User: The target is aminodeoxychorismate lyase from Clostridiales bacterium GWB2_37_7.

Target sequence: MTLDQVVILASIIEREAKWDKDRKTISAVFHNRLKKNMKLESCATVQYLLKDQKPDLTYEDLKVDSPYNTYMYAGLPIGPISSPGAKSIEAALYPDDVDYLFFFVSKDGSHIFSRTYEEHLNAQNKLK

Starting minibinder: SLRERYRRQFADARRLLAEAREIGDELLVRIAERILGFVEHLARIDGAGDVAEIVDEYRRVEGRRTLEELAANQ

The predicted pose of the binder on its target:
Amino acid sequence: MTLDQVVILASIIEREAKWDKDRKTISAVFHNRLKKNMKLESCATVQYLLKDQKPDLTYEDLKVDSPYNTYMYAGLPIGPISSPGAKSIEAALYPDDVDYLFFFVSKDGSHIFSRTYEEHLNAQNKLK
Amino acid sequence: SLRERYRRQFADARRLLAEAREIGDELLVRIAERILGFVEHLARIDGAGDVAEIVDEYRRVEGRRTLEELAANQ
């Protein structure tokens, strides 16, 4: 990873993570998706494009055509979406060694991770 | 607004740089300096040139202080 890529990835981790304990695992998901040429699909990158913060993004919001929108294009966005802190930079450099590809946010802001889409759906359904 | 966003990003990057220098983490200093470069550049092209100039001035002042500190250790 280049220095610029570390900054950009860390800026996404900074906006996704509420708790320090999740940063390295969130980073692992993004690293794994990049290796597999999967879209990152980070809501934080779409929120960055909006003038007003929204609690719930619409389907139209996810389709905004911008090189920042990770729902539209694979890879890192064209630039950072925040100024990341030291812990998010550490997580970008040193992700957990896990094979997770999916996560969602629980009510307390912590993240729940899964390896497959089926596991992801099952985990979401259990929290209903 | 974009100006408020870039001002916040600038403040956060300044804090990171100060922390990195205090602990002596040279890699983190370089990363913080790169973040400041992103903020200056993006603010300028996004029409927040006033913020970009403030960031540029901060970076020049910080560079001068570093040289002065090295000279003072003679």

Reply: Every structure and outcome here is a computed prediction, with no binding measurements behind it.

User: The first round changes the binder's arginine 34 to tyrosine. What happens?

Reply: It is predicted to weaken binding greatly. Arg34, in the binder's second helix, forms a salt bridge with target Asp4 and lies against Leu3 and Val7. The variant cannot be placed reliably, perhaps because uncharged tyrosine cannot keep that salt bridge.

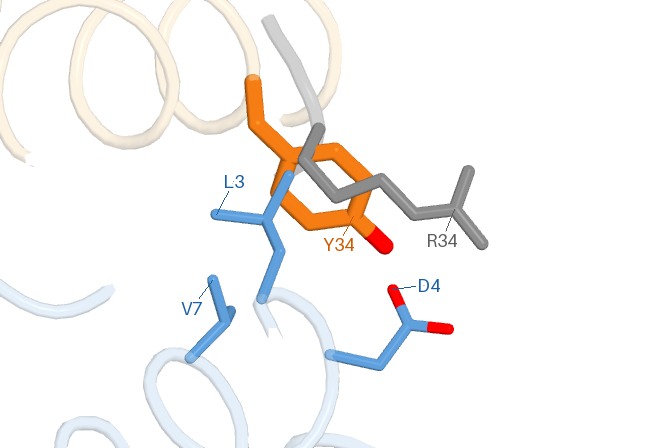
Arginine 34 to tyrosine near target Leu3, Asp4 and Val7, with the old side chain gray, the new one orange and target residues blue. Here and below, any dashes link polar atoms that lie close in one sampled model; the text follows the consensus of the predictions, so the two can differ.

User: What about leucine 17 to phenylalanine?

Reply: This is predicted to be highly beneficial, and Phe17 joins the baseline. Neither residue at this first-helix position touches the target consistently, so contacts do not explain the gain. The ring might steady the binder's own fold, but that is conjecture.

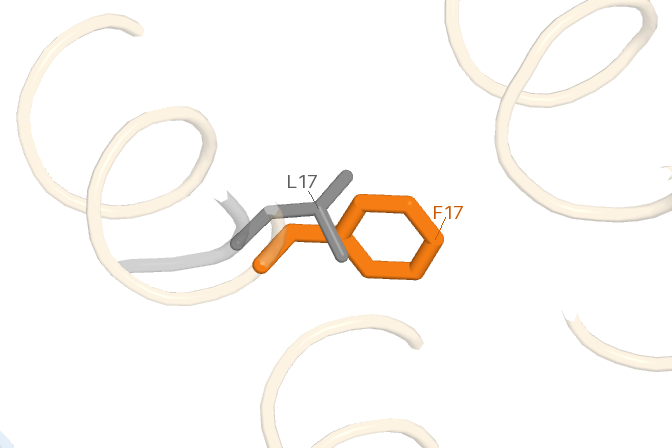
Leucine 17 to phenylalanine, with no target residue near enough to draw.

User: And alanine 13 to asparagine?

Reply: The replacement is predicted to be very damaging. Ala13, in the first helix, only grazes target Ser83, and with asparagine the binding arrangement becomes uncertain. There may be no room for a larger, polar group.

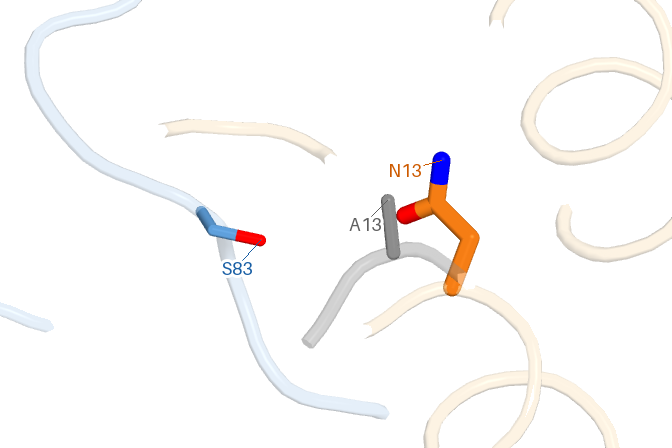
Alanine 13 to asparagine beside target Ser83.

User: How does arginine 34 to tyrosine fare with Phe17 present?

Reply: It is again predicted to be strongly deleterious. Arg34 still pairs with target Asp4 and touches Leu3, while the tyrosine variant has no dependable placement. Phe17 does not compensate.

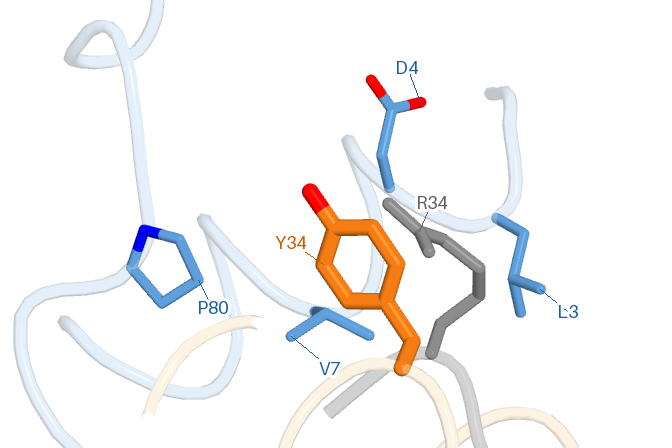
Arginine 34 to tyrosine with target Leu3, Asp4, Val7 and Pro80.

User: What does phenylalanine 38 to histidine do?

Reply: It is predicted to weaken binding sharply. Phe38, in the second helix, rests against target Asp4, Val7, Ile8 and Pro80, whereas histidine keeps only Pro80. Its smaller, more polar ring probably covers this mostly hydrophobic patch poorly.

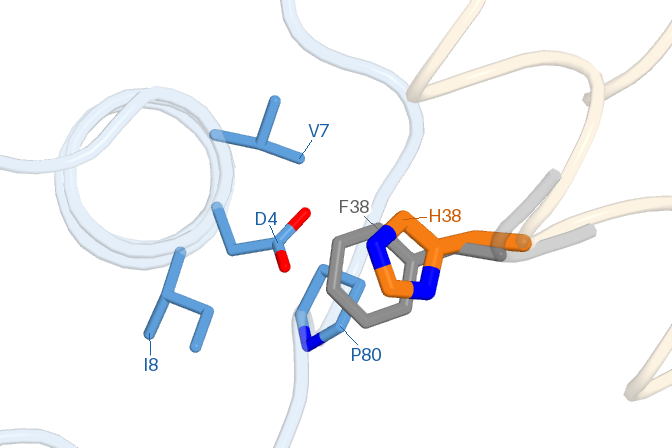
Phenylalanine 38 to histidine among target Asp4, Val7, Ile8 and Pro80.

User: And phenylalanine 38 to leucine?

Reply: That too is predicted to be highly damaging. The ring's contacts give way to an uncertain complex. Since leucine is also nonpolar, the result suggests that the size and flat shape of phenylalanine matter as well.

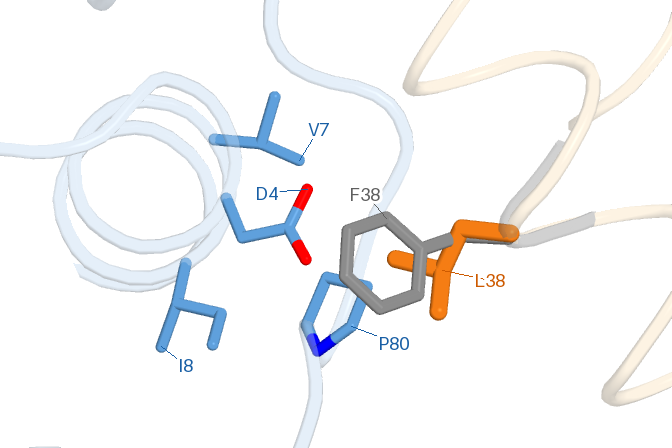
Phenylalanine 38 to leucine, overlaid on the earlier design's pose, with target Asp4, Val7, Ile8 and Pro80.

User: Next is leucine 42 to isoleucine.

Reply: The change is predicted to be strongly deleterious. Leu42, a helical turn beyond Phe38, touches target Pro80, but isoleucine makes no lasting contact. Binder Leu16 gains target Ile89, while binder Gln9 loses target Ser82. Branching nearer the backbone may shorten the side chain's reach and shift the fit.

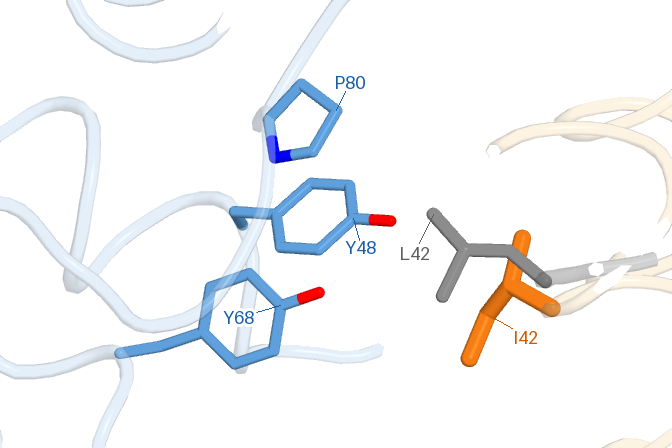
Leucine 42 to isoleucine near target Tyr48, Tyr68 and Pro80.

User: What follows from phenylalanine 38 to proline?

Reply: This replacement is predicted to weaken binding severely, and no trustworthy complex emerges. Proline removes the ring that spans target Val7, Ile8 and Pro80. Lacking a backbone amide hydrogen, it may also distort the helix.

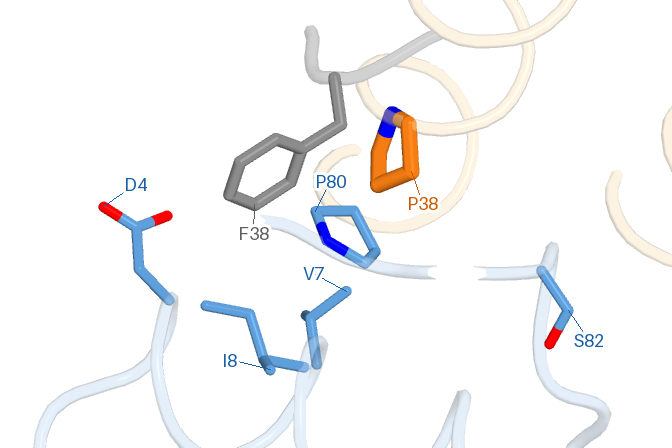
Phenylalanine 38 to proline with target Asp4, Val7, Ile8, Pro80 and Ser82.

User: How about leucine 16 to asparagine?

Reply: It is predicted to be very damaging. Leu16 extends from the first helix onto target Ala86, and with asparagine the binder's position is unresolved. A shorter, polar side chain probably matches that nonpolar surface badly.

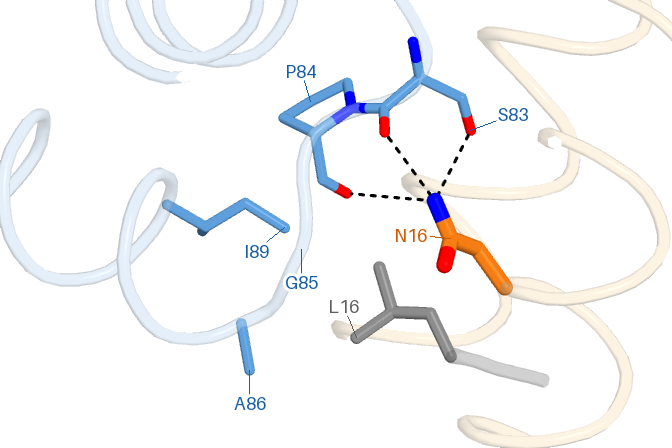
Leucine 16 to asparagine near target Pro84, Gly85, Ala86 and Ile89.

User: And leucine 28 to tyrosine?

Reply: The effect is predicted to be highly deleterious. Leu28, in the second helix, makes a hydrophobic contact with target Ile89. The variant has no reliable placement, possibly because the long, rigid ring cannot fit where leucine does.

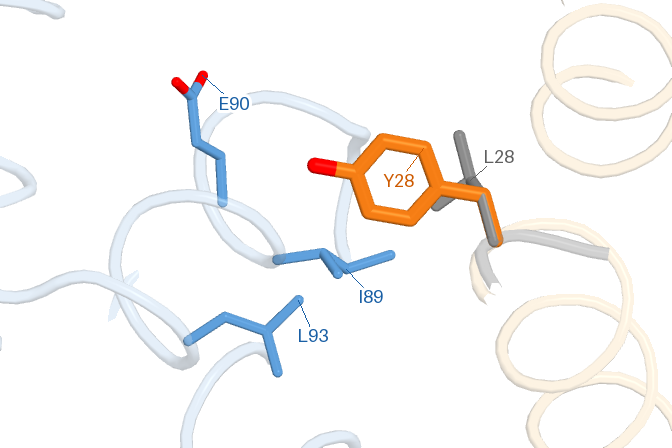
Leucine 28 to tyrosine beside target Ile89, Glu90 and Leu93.

User: What does leucine 2 to phenylalanine bring?

Reply: It is predicted to be neutral, so the baseline keeps Leu2. At the start of the first helix, leucine just brushes target Lys51, and phenylalanine has no regular partner. There seems to be little contact to lose.

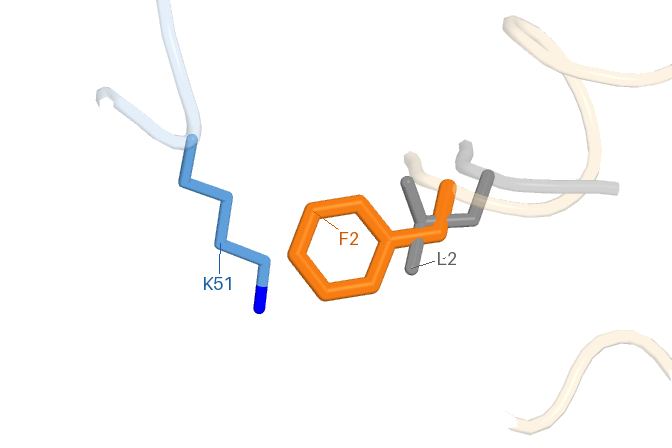
Leucine 2 to phenylalanine near target Lys51.

User: This round takes phenylalanine 38 to lysine.

Reply: Lysine is predicted to weaken binding greatly. It could in principle pair with target Asp4, but no credible arrangement appears. A flexible, charged chain is probably a poor substitute for a ring against target Val7, Ile8 and Pro80.

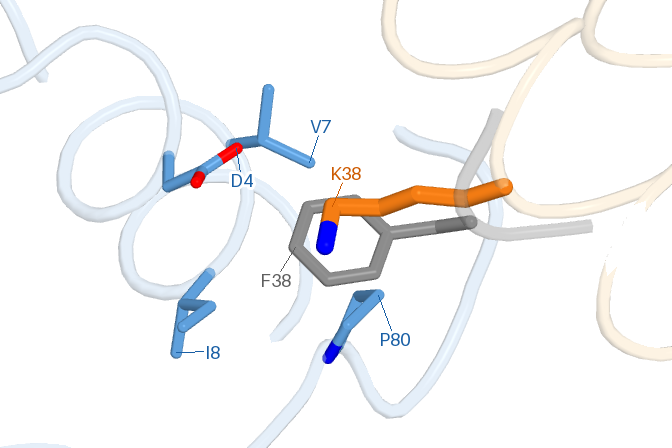
Phenylalanine 38 to lysine among target Asp4, Val7, Ile8 and Pro80.

User: What about isoleucine 35 to alanine?

Reply: This is predicted to be advantageous, and Ala35 enters the baseline alongside Phe17. Ile35, in the second helix, touches target Val7, Ser83 and Pro84, while alanine keeps only Val7. However, binder Leu16 gains target Ile89, and binder Ile31 gains target Val6. Removing bulk may let both helices settle closer to the target.

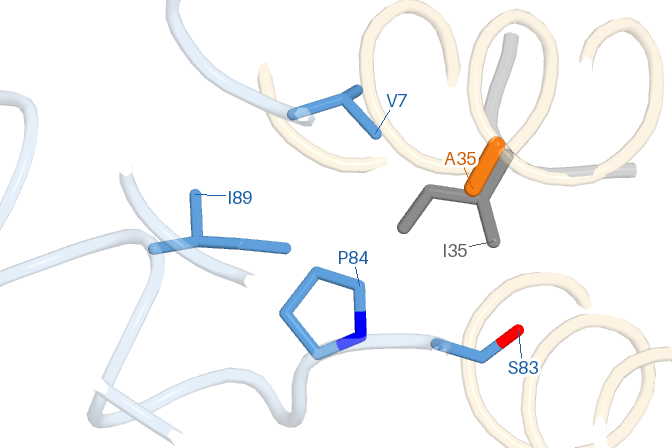
Isoleucine 35 to alanine with target Val7, Ser83, Pro84 and Ile89.

User: And arginine 5 to glutamine?

Reply: The replacement is predicted to be tolerated, with no real gain, so Arg5 stays. From the first helix, arginine lies against target Tyr48 and hydrogen bonds to its backbone. Glutamine keeps neither interaction, which suggests that they contribute little.

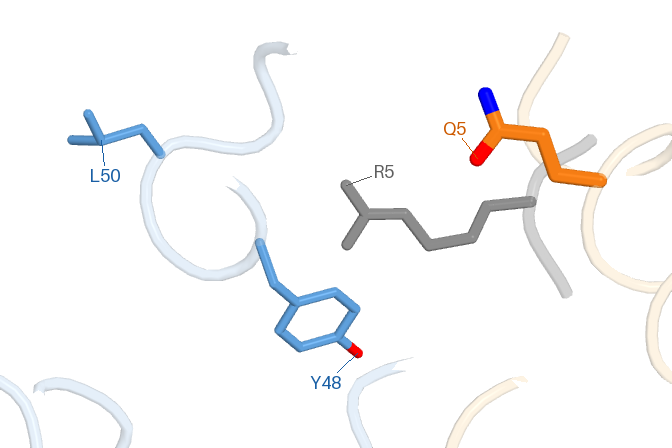
Arginine 5 to glutamine near target Tyr48 and Leu50.

User: What does arginine 34 to tyrosine do on the baseline with Ala35?

Reply: Once more it is predicted to be severely damaging. Arginine's salt bridge to target Asp4 and its contact with Leu3 give way to an uncertain complex. Shrinking the neighbor does not help tyrosine, consistent with the charge being important.

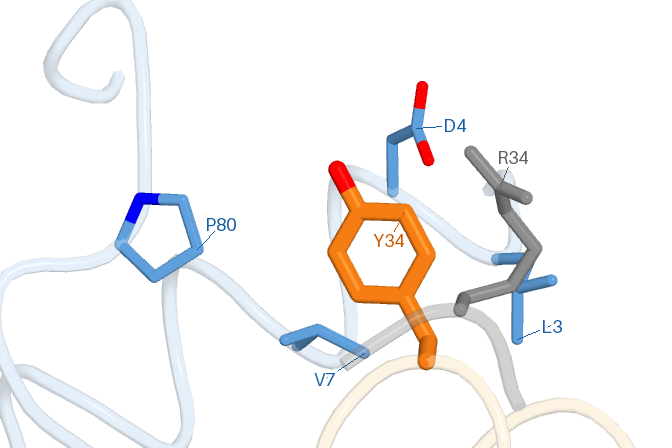
Arginine 34 to tyrosine alongside target Leu3, Asp4, Val7 and Pro80.

User: How does leucine 16 to isoleucine fare?

Reply: It is predicted to weaken binding substantially. Leu16 now touches target Ala86 and Ile89, whereas isoleucine meets Pro84 and Gly85 instead. Taken with the asparagine result, this suggests that the site needs leucine's shape as well as a nonpolar side chain.

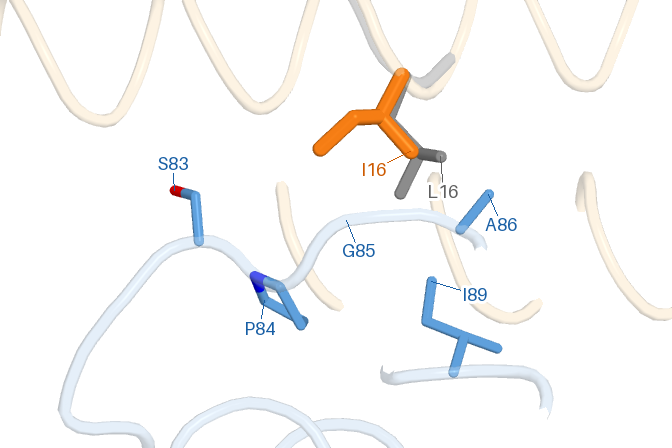
Leucine 16 to isoleucine near target Pro84, Gly85, Ala86 and Ile89.

User: And phenylalanine 38 to glutamate?

Reply: Glutamate is predicted to be strongly deleterious, leaving the binder without a dependable placement. It removes the ring from target Val7, Ile8 and Pro80 and may also repel Asp4. Loss of the large nonpolar ring is the likely common cause across the replacements here.

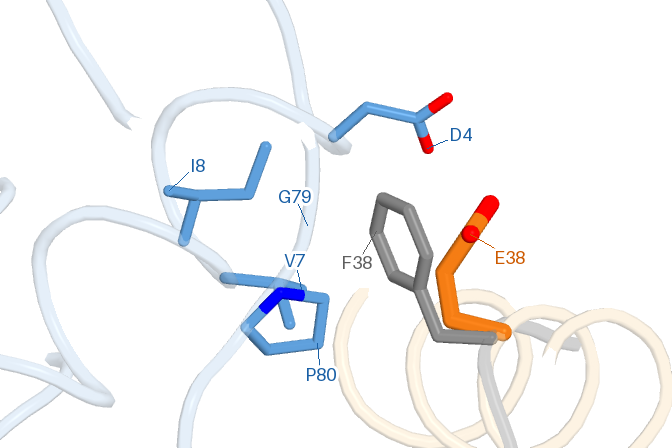
Phenylalanine 38 to glutamate, overlaid on the earlier design's pose, with target Asp4, Val7, Ile8, Gly79 and Pro80.

User: What happens with glutamine 9 to tryptophan?

Reply: It is predicted to strengthen binding, and Trp9 joins the baseline. Gln9, in the first helix, has a backbone hydrogen bond with target Ser83. Tryptophan keeps it and also spreads across target Tyr48, Pro80, Ile81, Ser82 and Ser83, probably burying surface that glutamine leaves open. Binder Leu42 regains contact with target Pro80, while binder Arg5 loses its hydrogen bond to target Tyr48.

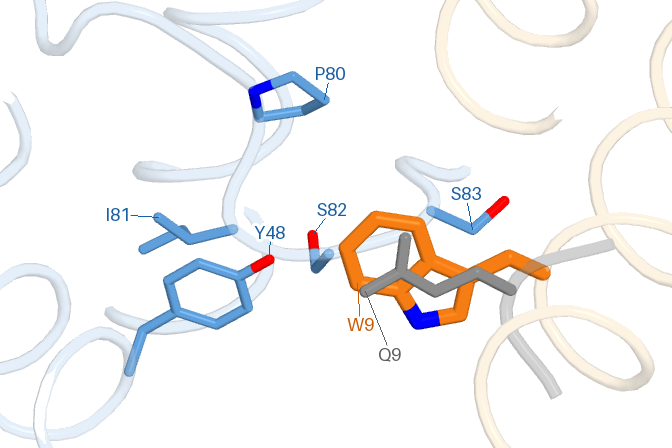
Glutamine 9 to tryptophan with target Tyr48, Pro80, Ile81, Ser82 and Ser83.

User: Which design is best overall?

Reply: The one carrying Trp9, Phe17 and Ala35. It is predicted to bind far better than the starting design, and its interface is modelled with confidence.

Final sequence: SLRERYRRWFADARRLFAEAREIGDELLVRIAERALGFVEHLARIDGAGDVAEIVDEYRRVEGRRTLEELAANQ

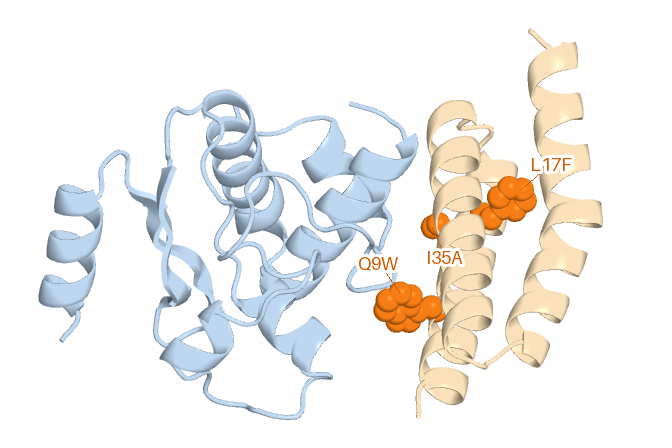
The whole final complex, with the target pale blue, the binder pale orange and side chains that differ from the start as orange spheres.

User: What does this target want from a binder?

Reply: The predictions favor a well-fitted, mostly hydrophobic face with a salt bridge alongside. Around the target's Pro80 loop, they favor large aromatic side chains: binder Trp9 reaching from Tyr48 to Ser83, and binder Phe38 covering Val7, Ile8 and Pro80. Binder Leu42 adds to the Pro80 contact, and binder Arg34 supplies the positive partner for target Asp4.

Against the target's helices, aliphatic side chains suit the binder: Leu16 on target Ala86 and Leu28 on target Ile89. Binder Leu27 also meets target Leu93, and binder Ile31 meets target Val6, Ile89 and Leu93, though neither position is varied. Alanine is preferred at binder positions 13 and 35, and phenylalanine at 17 despite its lack of steady target contact. Positions 2 and 5 appear more forgiving.

The predictions argue against smaller or charged residues at binder position 38, tyrosine at 28 or 34, asparagine at 13 or 16, and even the modest change from leucine to isoleucine at 16 or 42.